Interviewer: How does an antibody grip a surface where oily helical side chains lie among amides, carboxylates and exposed loop backbone? That is the problem at this site on a bacterial DUF3806 domain-containing protein.

The target sequence is MEQRVEAPNDEDLARIERQREWVRGHFEPASQPLYEEYDQKLRLLDAILQNGWIEPSETWKLQSLGITLGDAFVQRCGFEWVSVEDEYGRDPALRLPGTTIILYPLTMISKRVERGESVDVYSLIDGVAQKADELRASLQQPT

The starting Fv is VH: QVQLQESGPGLVKPSQTLSLTCSFSGFSLSSSIGGVGWIRQPSGKGLEWLAYIWADGNANYNPSLKSRLTISKDTSKNQVSLKITSVTAADTAVYFCARKGKHGLDYWGQGTLVTVSS VL: DIQMTQSTSSLSASVGDRVTITCRASQRIFTILAWYQQKPGKAVKLLIYYTSKLLSGVPSRFSGSGSGTDYTLTISSLQQEDFATYFCQQSHSRPWTFGQGTKLEIK

Designer: Every structure and binding effect we discuss is inferred by computation, not measured. Numbering is sequential along each chain. Binder residues carry VH or VL, and the others are the target's. Each mutant is built on and compared with the baseline, the best design so far.

Interviewer: Does VH K102Y show enhanced predicted affinity over the start?

Designer: No, it is greatly diminished. VH Lys102, in CDR-H3, lies against target Trp53 and forms a salt bridge with Glu55. The mutant has no reliable placement, but a neutral, rigid tyrosine probably makes a poor substitute for a flexible cation beside this acidic loop.

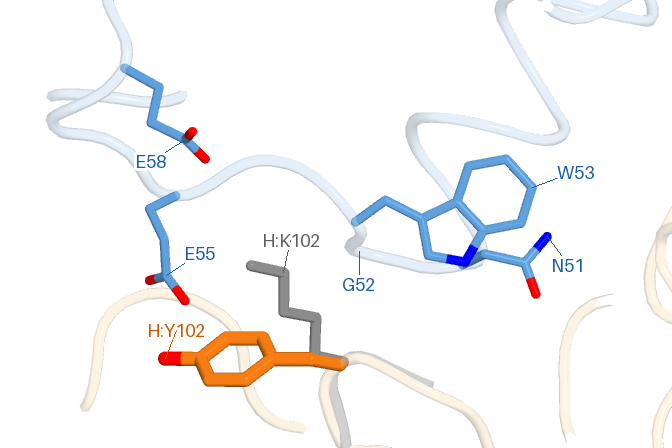
VH K102Y overlaid on the baseline pose, with the old side chain gray, the new one orange, and target Asn51, Gly52, Trp53, Glu55 and Glu58 blue. Dashes in these pictures mark polar contacts in a single prediction; some don't hold up in repeat predictions, and the text doesn't count them.

Interviewer: What does VL I32F do to affinity?

Designer: It raises predicted affinity sharply. In CDR-L1, VL Ile32 reaches only target Trp53. Phenylalanine keeps that contact and adds Leu44, Ala47, Ile48 and Asn51, apparently covering a largely hydrophobic patch that isoleucine cannot span. Elsewhere, VH Lys100 gains a hydrogen bond to the Gln50 backbone, and VL Ser67 meets Glu28. This becomes the baseline.

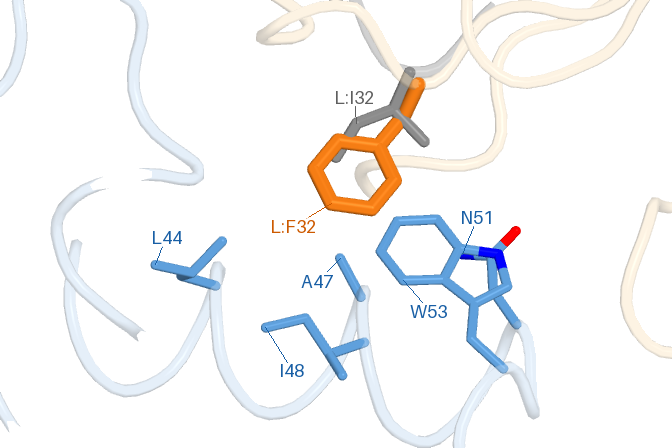
VL I32F with target Leu44, Ala47, Ile48, Asn51 and Trp53.

Interviewer: Is VH N58L tolerated without loss of affinity?

Designer: No, a large loss is predicted. VH Asn58, in CDR-H2, hydrogen-bonds to target Ser118. Leucine is similar in size but its side chain cannot make that bond, a likely cause, although the mutant's binding geometry is uncertain.

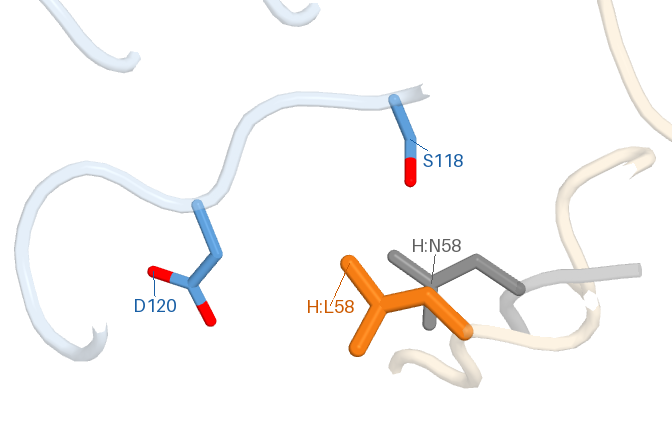
VH N58L with target Ser118 and Asp120.

Interviewer: Should I expect VH I33G+K100G+K102Q + VL W96Y to leave binding intact, or change it?

Designer: Expect a change, much for the worse. In the baseline, VH Lys100 bonds to the backbone of Gln50 and Asn51, VH Lys102 pairs with Glu55, VL Trp96 rests on Gln50, and VH Ile33 skims the Glu55 loop. No dependable complex emerges. Removing both CDR-H3 lysines may be responsible, but the edits cannot be separated.

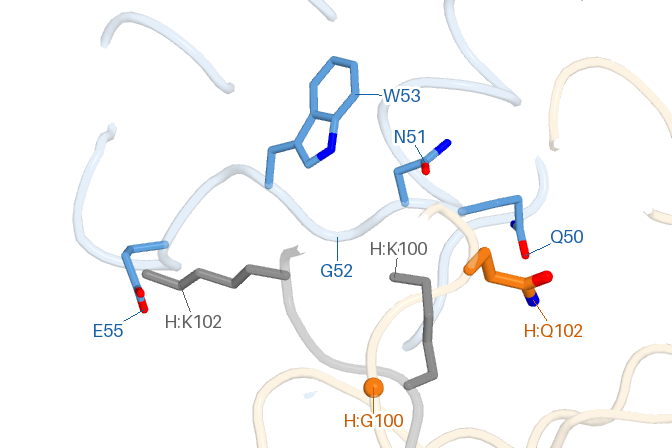
VH K102Q and K100G overlaid on the baseline pose, with target Gln50, Asn51, Trp53 and Glu55.

Interviewer: Does VH W54Q+A59T+L105F + VL F30Y enhance affinity?

Designer: No, computed affinity falls steeply, and the pose is unresolved. Glutamine replaces the broad VH Trp54 ring that lies against Gln50 and Ser118. Tyrosine adds a hydroxyl where VL Phe30 meets Phe27, Ser31 and Leu34. Either could disturb packing, while VH Ala59 and Leu105, lacking steady target contacts, could matter indirectly.

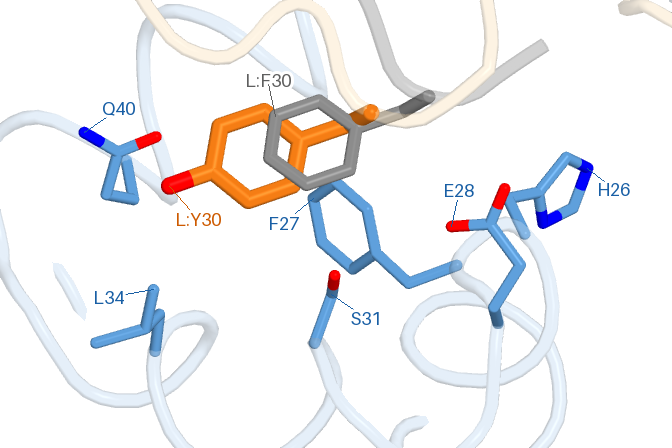
VL F30Y with target Phe27, Glu28, Ser31 and Leu34.

Interviewer: What does VH N60E+K100R + VL F30W+Y50Q do to affinity?

Designer: It lowers it, by prediction. VH Arg100 keeps lysine's backbone bond to Gln50 but loses the one to Asn51. VL Trp30 stays on Phe27 but trades Ser31 and Leu34 for Arg43 and Leu44. VL Gln50 still meets target Trp53, and VH Glu60 loses a faint contact with target Gln50. New contacts, VH Lys102 with Glu58 and VL Thr31 with His26, apparently don't compensate.

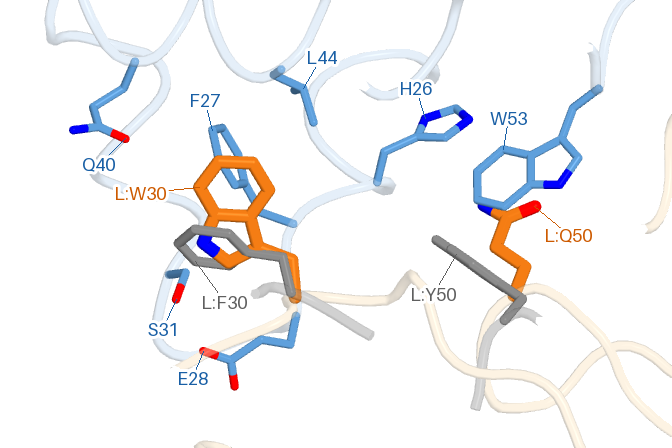
VL F30W and Y50Q with target His26, Phe27, Ser31, Leu44 and Trp53.

Interviewer: Is VH K102S tolerated?

Designer: No, much of the predicted affinity is lost. Serine hydrogen-bonds to Glu55, but lysine's salt bridge and packing there disappear, as does its backbone bond to Trp53. Polarity alone seems insufficient without length or positive charge.

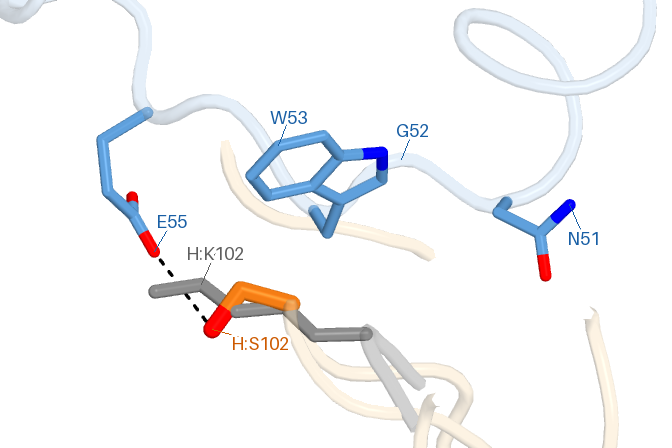
VH K102S with target Asn51, Gly52, Trp53 and Glu55.

Interviewer: Should I expect VH I33V+K102R + VL T31H+R94K to change binding?

Designer: Yes, for the better in the predictions, so all four edits enter the baseline. VH Arg102 lies along Gly52 and Glu55 and, in place of lysine's salt bridge, bonds to the backbone of Gly52 and Ile54, which suits arginine's multiple donors. VL His31 rests against Glu28, which threonine only grazes, and VH Trp54 gains a hydrogen bond to Gln50.

There are costs. VL Lys94 keeps Gln50 but loses the Asp46 salt bridge, and VH Val33 has no steady contact. VH Asp56 also leaves Glu117, and VL Trp96 loosens from Gln50. No single edit can take the credit.

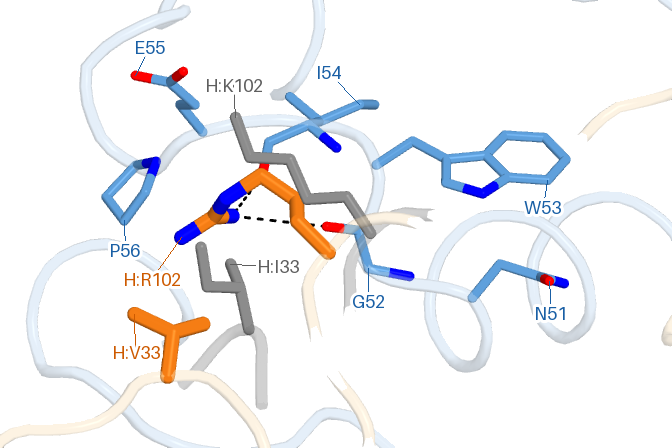
VH K102R and I33V with target Gly52, Trp53, Ile54, Glu55 and Pro56.

Interviewer: Does VH W54L+K100P+G101P+R102Q improve on that baseline?

Designer: No, modelled affinity is far lower, with no trustworthy pose. Leucine cannot reproduce the VH Trp54 hydrogen bond to Gln50. VH Lys100 and Arg102, both bonded to target backbone, are gone too. Consecutive prolines, one replacing flexible VH Gly101 near Asn51, may also distort CDR-H3.

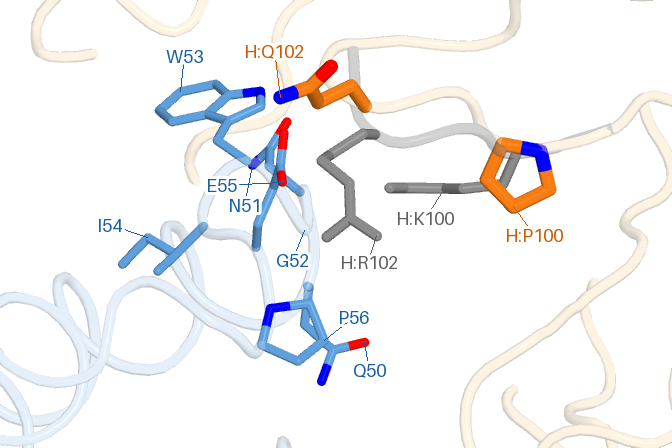
VH R102Q and K100P overlaid on the baseline pose, with target Gln50 through Pro56.

Interviewer: What does VH W54E + VL R28H+H31N+Y50W do?

Designer: It lowers predicted affinity greatly. In the baseline, VL Arg28 and His31 engage Glu28, VL Tyr50 meets Trp53, and VH Trp54 covers Gln50 and Ser118. A carboxylate in place of that tryptophan could be costly, but without a credible mutant structure the cause stays open.

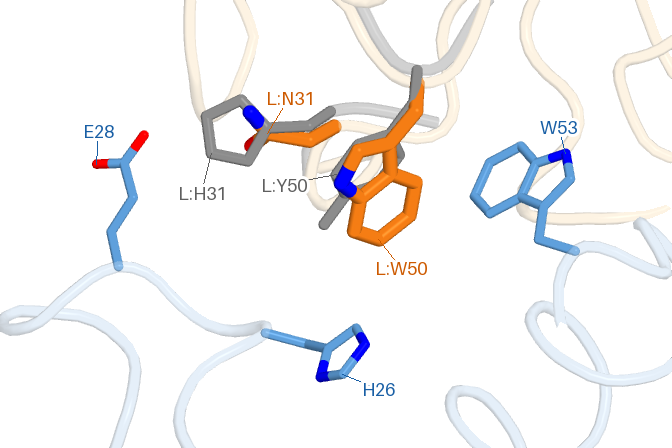
VL Y50W and H31N with target His26, Glu28 and Trp53.

Interviewer: Is VH W54H+R102L + VL F30V+W96D tolerated?

Designer: No, the computed loss is large, and the Fv cannot be placed reliably. Leucine lacks the donors that VH Arg102 offers Gly52 and Ile54. Smaller residues replace VH Trp54 on Gln50 and Ser118, and VL Phe30 on the Phe27 patch, while VL Asp96 puts a charge where tryptophan brushes Gln50. Any of these might contribute.

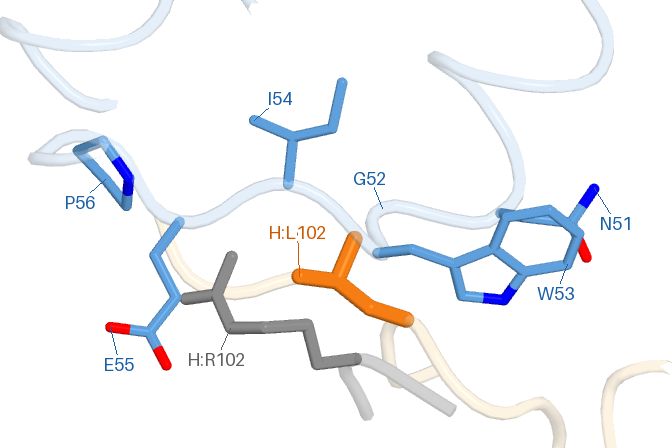
VH R102L overlaid on the baseline pose, with target Asn51 through Pro56.

Interviewer: Should I expect VH K100L + VL R28S+F30P+F32Y to leave binding intact?

Designer: No, expect it to be much worse. The edits remove the VH Lys100 amine near Gln50 and Asn51, the VL Arg28 charge beside Glu28, and the VL Phe30 ring on Phe27. They also add a hydroxyl where VL Phe32 meets Leu44 and Ile48. Burying it could be unfavorable, but there is no clear pose to judge from.

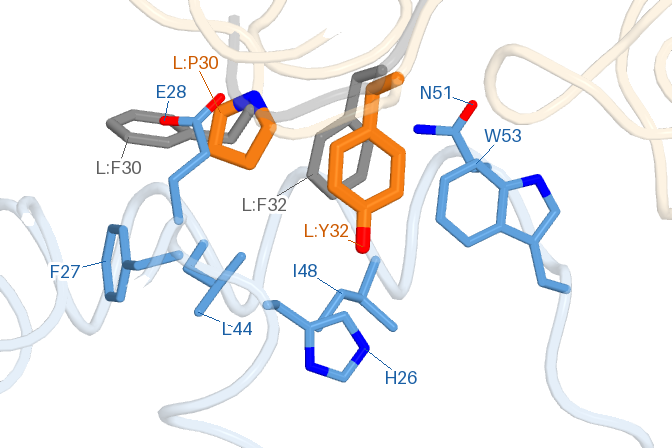
VL F32Y and F30P overlaid on the baseline pose, with target Phe27, Leu44, Ile48 and Trp53.

Interviewer: Does VL H92Y show enhanced affinity?

Designer: Yes, predicted affinity is enhanced, and the edit is carried forward. In CDR-L3, VL His92 contacts only Arg43, whereas tyrosine also reaches Leu44 and Ala47. The larger ring plausibly extends the nonpolar cover that VL Phe32 gives this helix. VH Arg102 gains a salt bridge with Glu55 and VL Tyr49 meets Trp53, while VL Ser67 leaves Glu28.

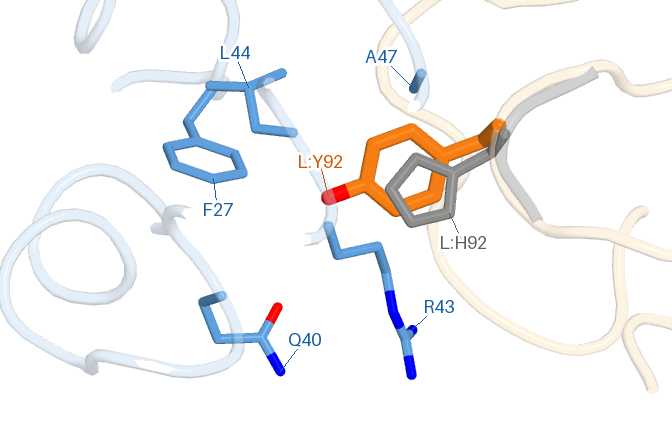
VL H92Y with target Phe27, Gln40, Arg43, Leu44 and Ala47.

Interviewer: What does VH W54Y do to affinity?

Designer: Nothing meaningful; predicted affinity holds steady, and the baseline keeps tryptophan. Tyrosine preserves the Gln50 hydrogen bond and Ser118 contact, suggesting that another aromatic donor can serve. Packing against Gln50 goes, as do the VH Lys100 contacts with Asn51 and the VH Arg102 salt bridge. The contacts don't explain why that costs so little.

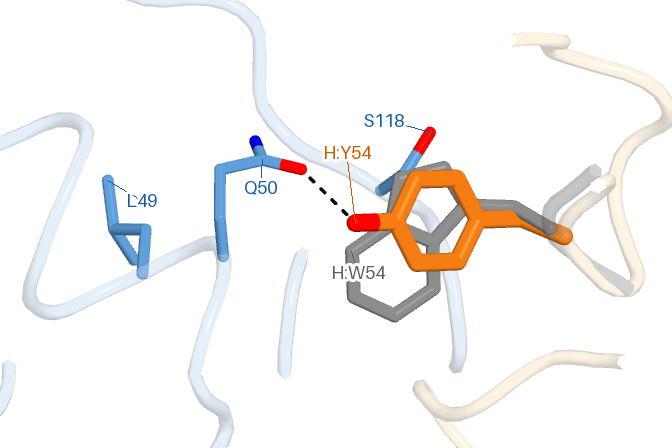
VH W54Y with target Leu49, Gln50 and Ser118.

Interviewer: Is VH K100N+R102K + VL F30Y+Y92H tolerated?

Designer: No, modelled affinity drops heavily, leaving no convincing pose. VL His92 undoes the edit that reaches Leu44 and Ala47, and VL Tyr30 adds a hydroxyl near Phe27. VH Asn100 is shorter than lysine and VH Lys102 has fewer donors than arginine, so the hold on the target backbone may suffer too.

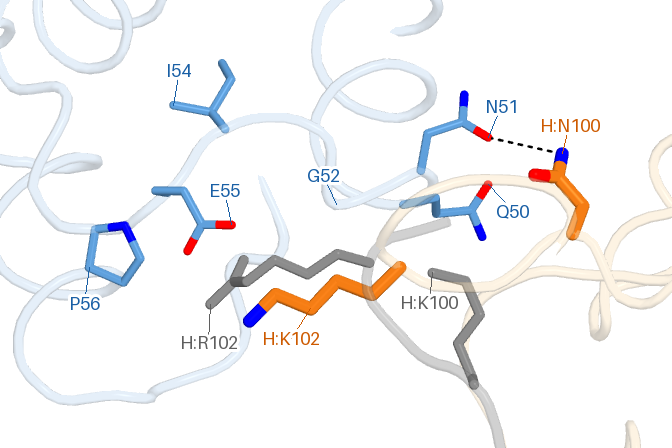
VH R102K and K100N with target Gln50, Asn51, Gly52, Ile54 and Glu55.

Interviewer: Should I expect VH S31D to leave binding intact, or change it?

Designer: Expect it intact, with the baseline unchanged. Neither serine nor aspartate at this CDR-H1 position touches the target steadily, which probably explains it. Elsewhere, VH Arg102 gains packing against Trp53, while VH Trp54 loses Gln50 and VH Lys100 loses packing against Asn51.

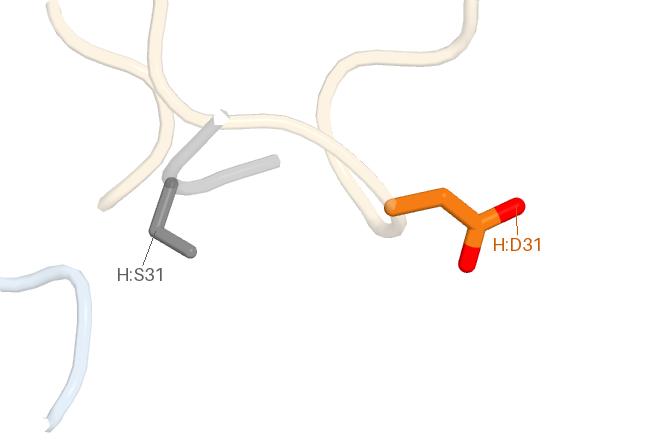
VH S31D, with the baseline overlaid on the mutant's pose and no target residue close enough to draw.

Interviewer: Does VL R28D enhance affinity?

Designer: No, predicted affinity is comparable, so arginine stays. Its salt bridge with target Glu28 disappears, and aspartate merely brushes Ser31. Tolerance of a charge reversal suggests that this pair contributes little, perhaps because water competes for both partners.

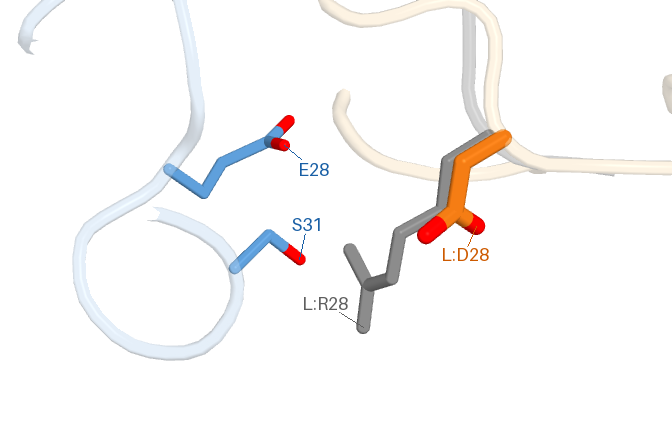
VL R28D with target Glu28 and Ser31.

Interviewer: Which design is best overall?

Designer: The one carrying VH I33V+K102R + VL T31H+I32F+H92Y+R94K. It is predicted to bind far better than the start, with a confidently modelled interface.

Its sequence is VH: QVQLQESGPGLVKPSQTLSLTCSFSGFSLSSSVGGVGWIRQPSGKGLEWLAYIWADGNANYNPSLKSRLTISKDTSKNQVSLKITSVTAADTAVYFCARKGRHGLDYWGQGTLVTVSS VL: DIQMTQSTSSLSASVGDRVTITCRASQRIFHFLAWYQQKPGKAVKLLIYYTSKLLSGVPSRFSGSGSGTDYTLTISSLQQEDFATYFCQQSYSKPWTFGQGTKLEIK

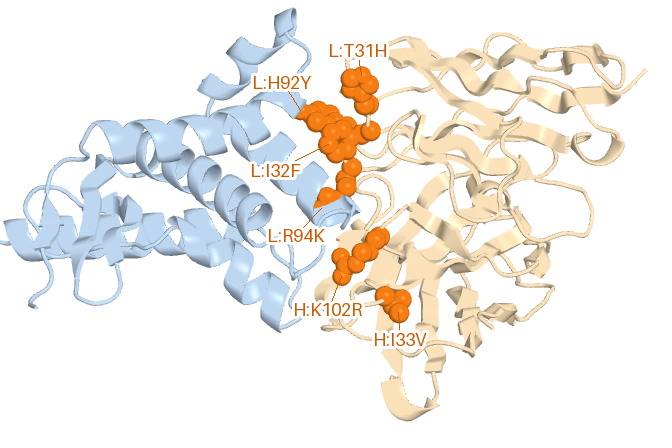
The final complex, with the target pale blue, the binder pale orange and side chains that differ from the start as orange spheres.

Interviewer: What does this target want from a binder?

Designer: The predictions favor aromatic cover for the helix around Leu44 and Ala47, from VL Phe32 and Tyr92, each supported by a single edit. They favor a long cation at VH 102 beside Glu55 and the neighboring backbone, and a hydrogen-bonding side chain at VH 58 for Ser118. Tryptophan or tyrosine serves at VH 54. VH Lys100, on the Gln50 and Asn51 backbone, and VL Phe30, on Phe27, look worth keeping, though that evidence comes from combined edits.

They argue against serine or tyrosine at VH 102, leucine at VH 58, and stripping several ring or backbone contacts at once. Charge matters selectively, since both VL 28 and VH 31 accept aspartate with little predicted change.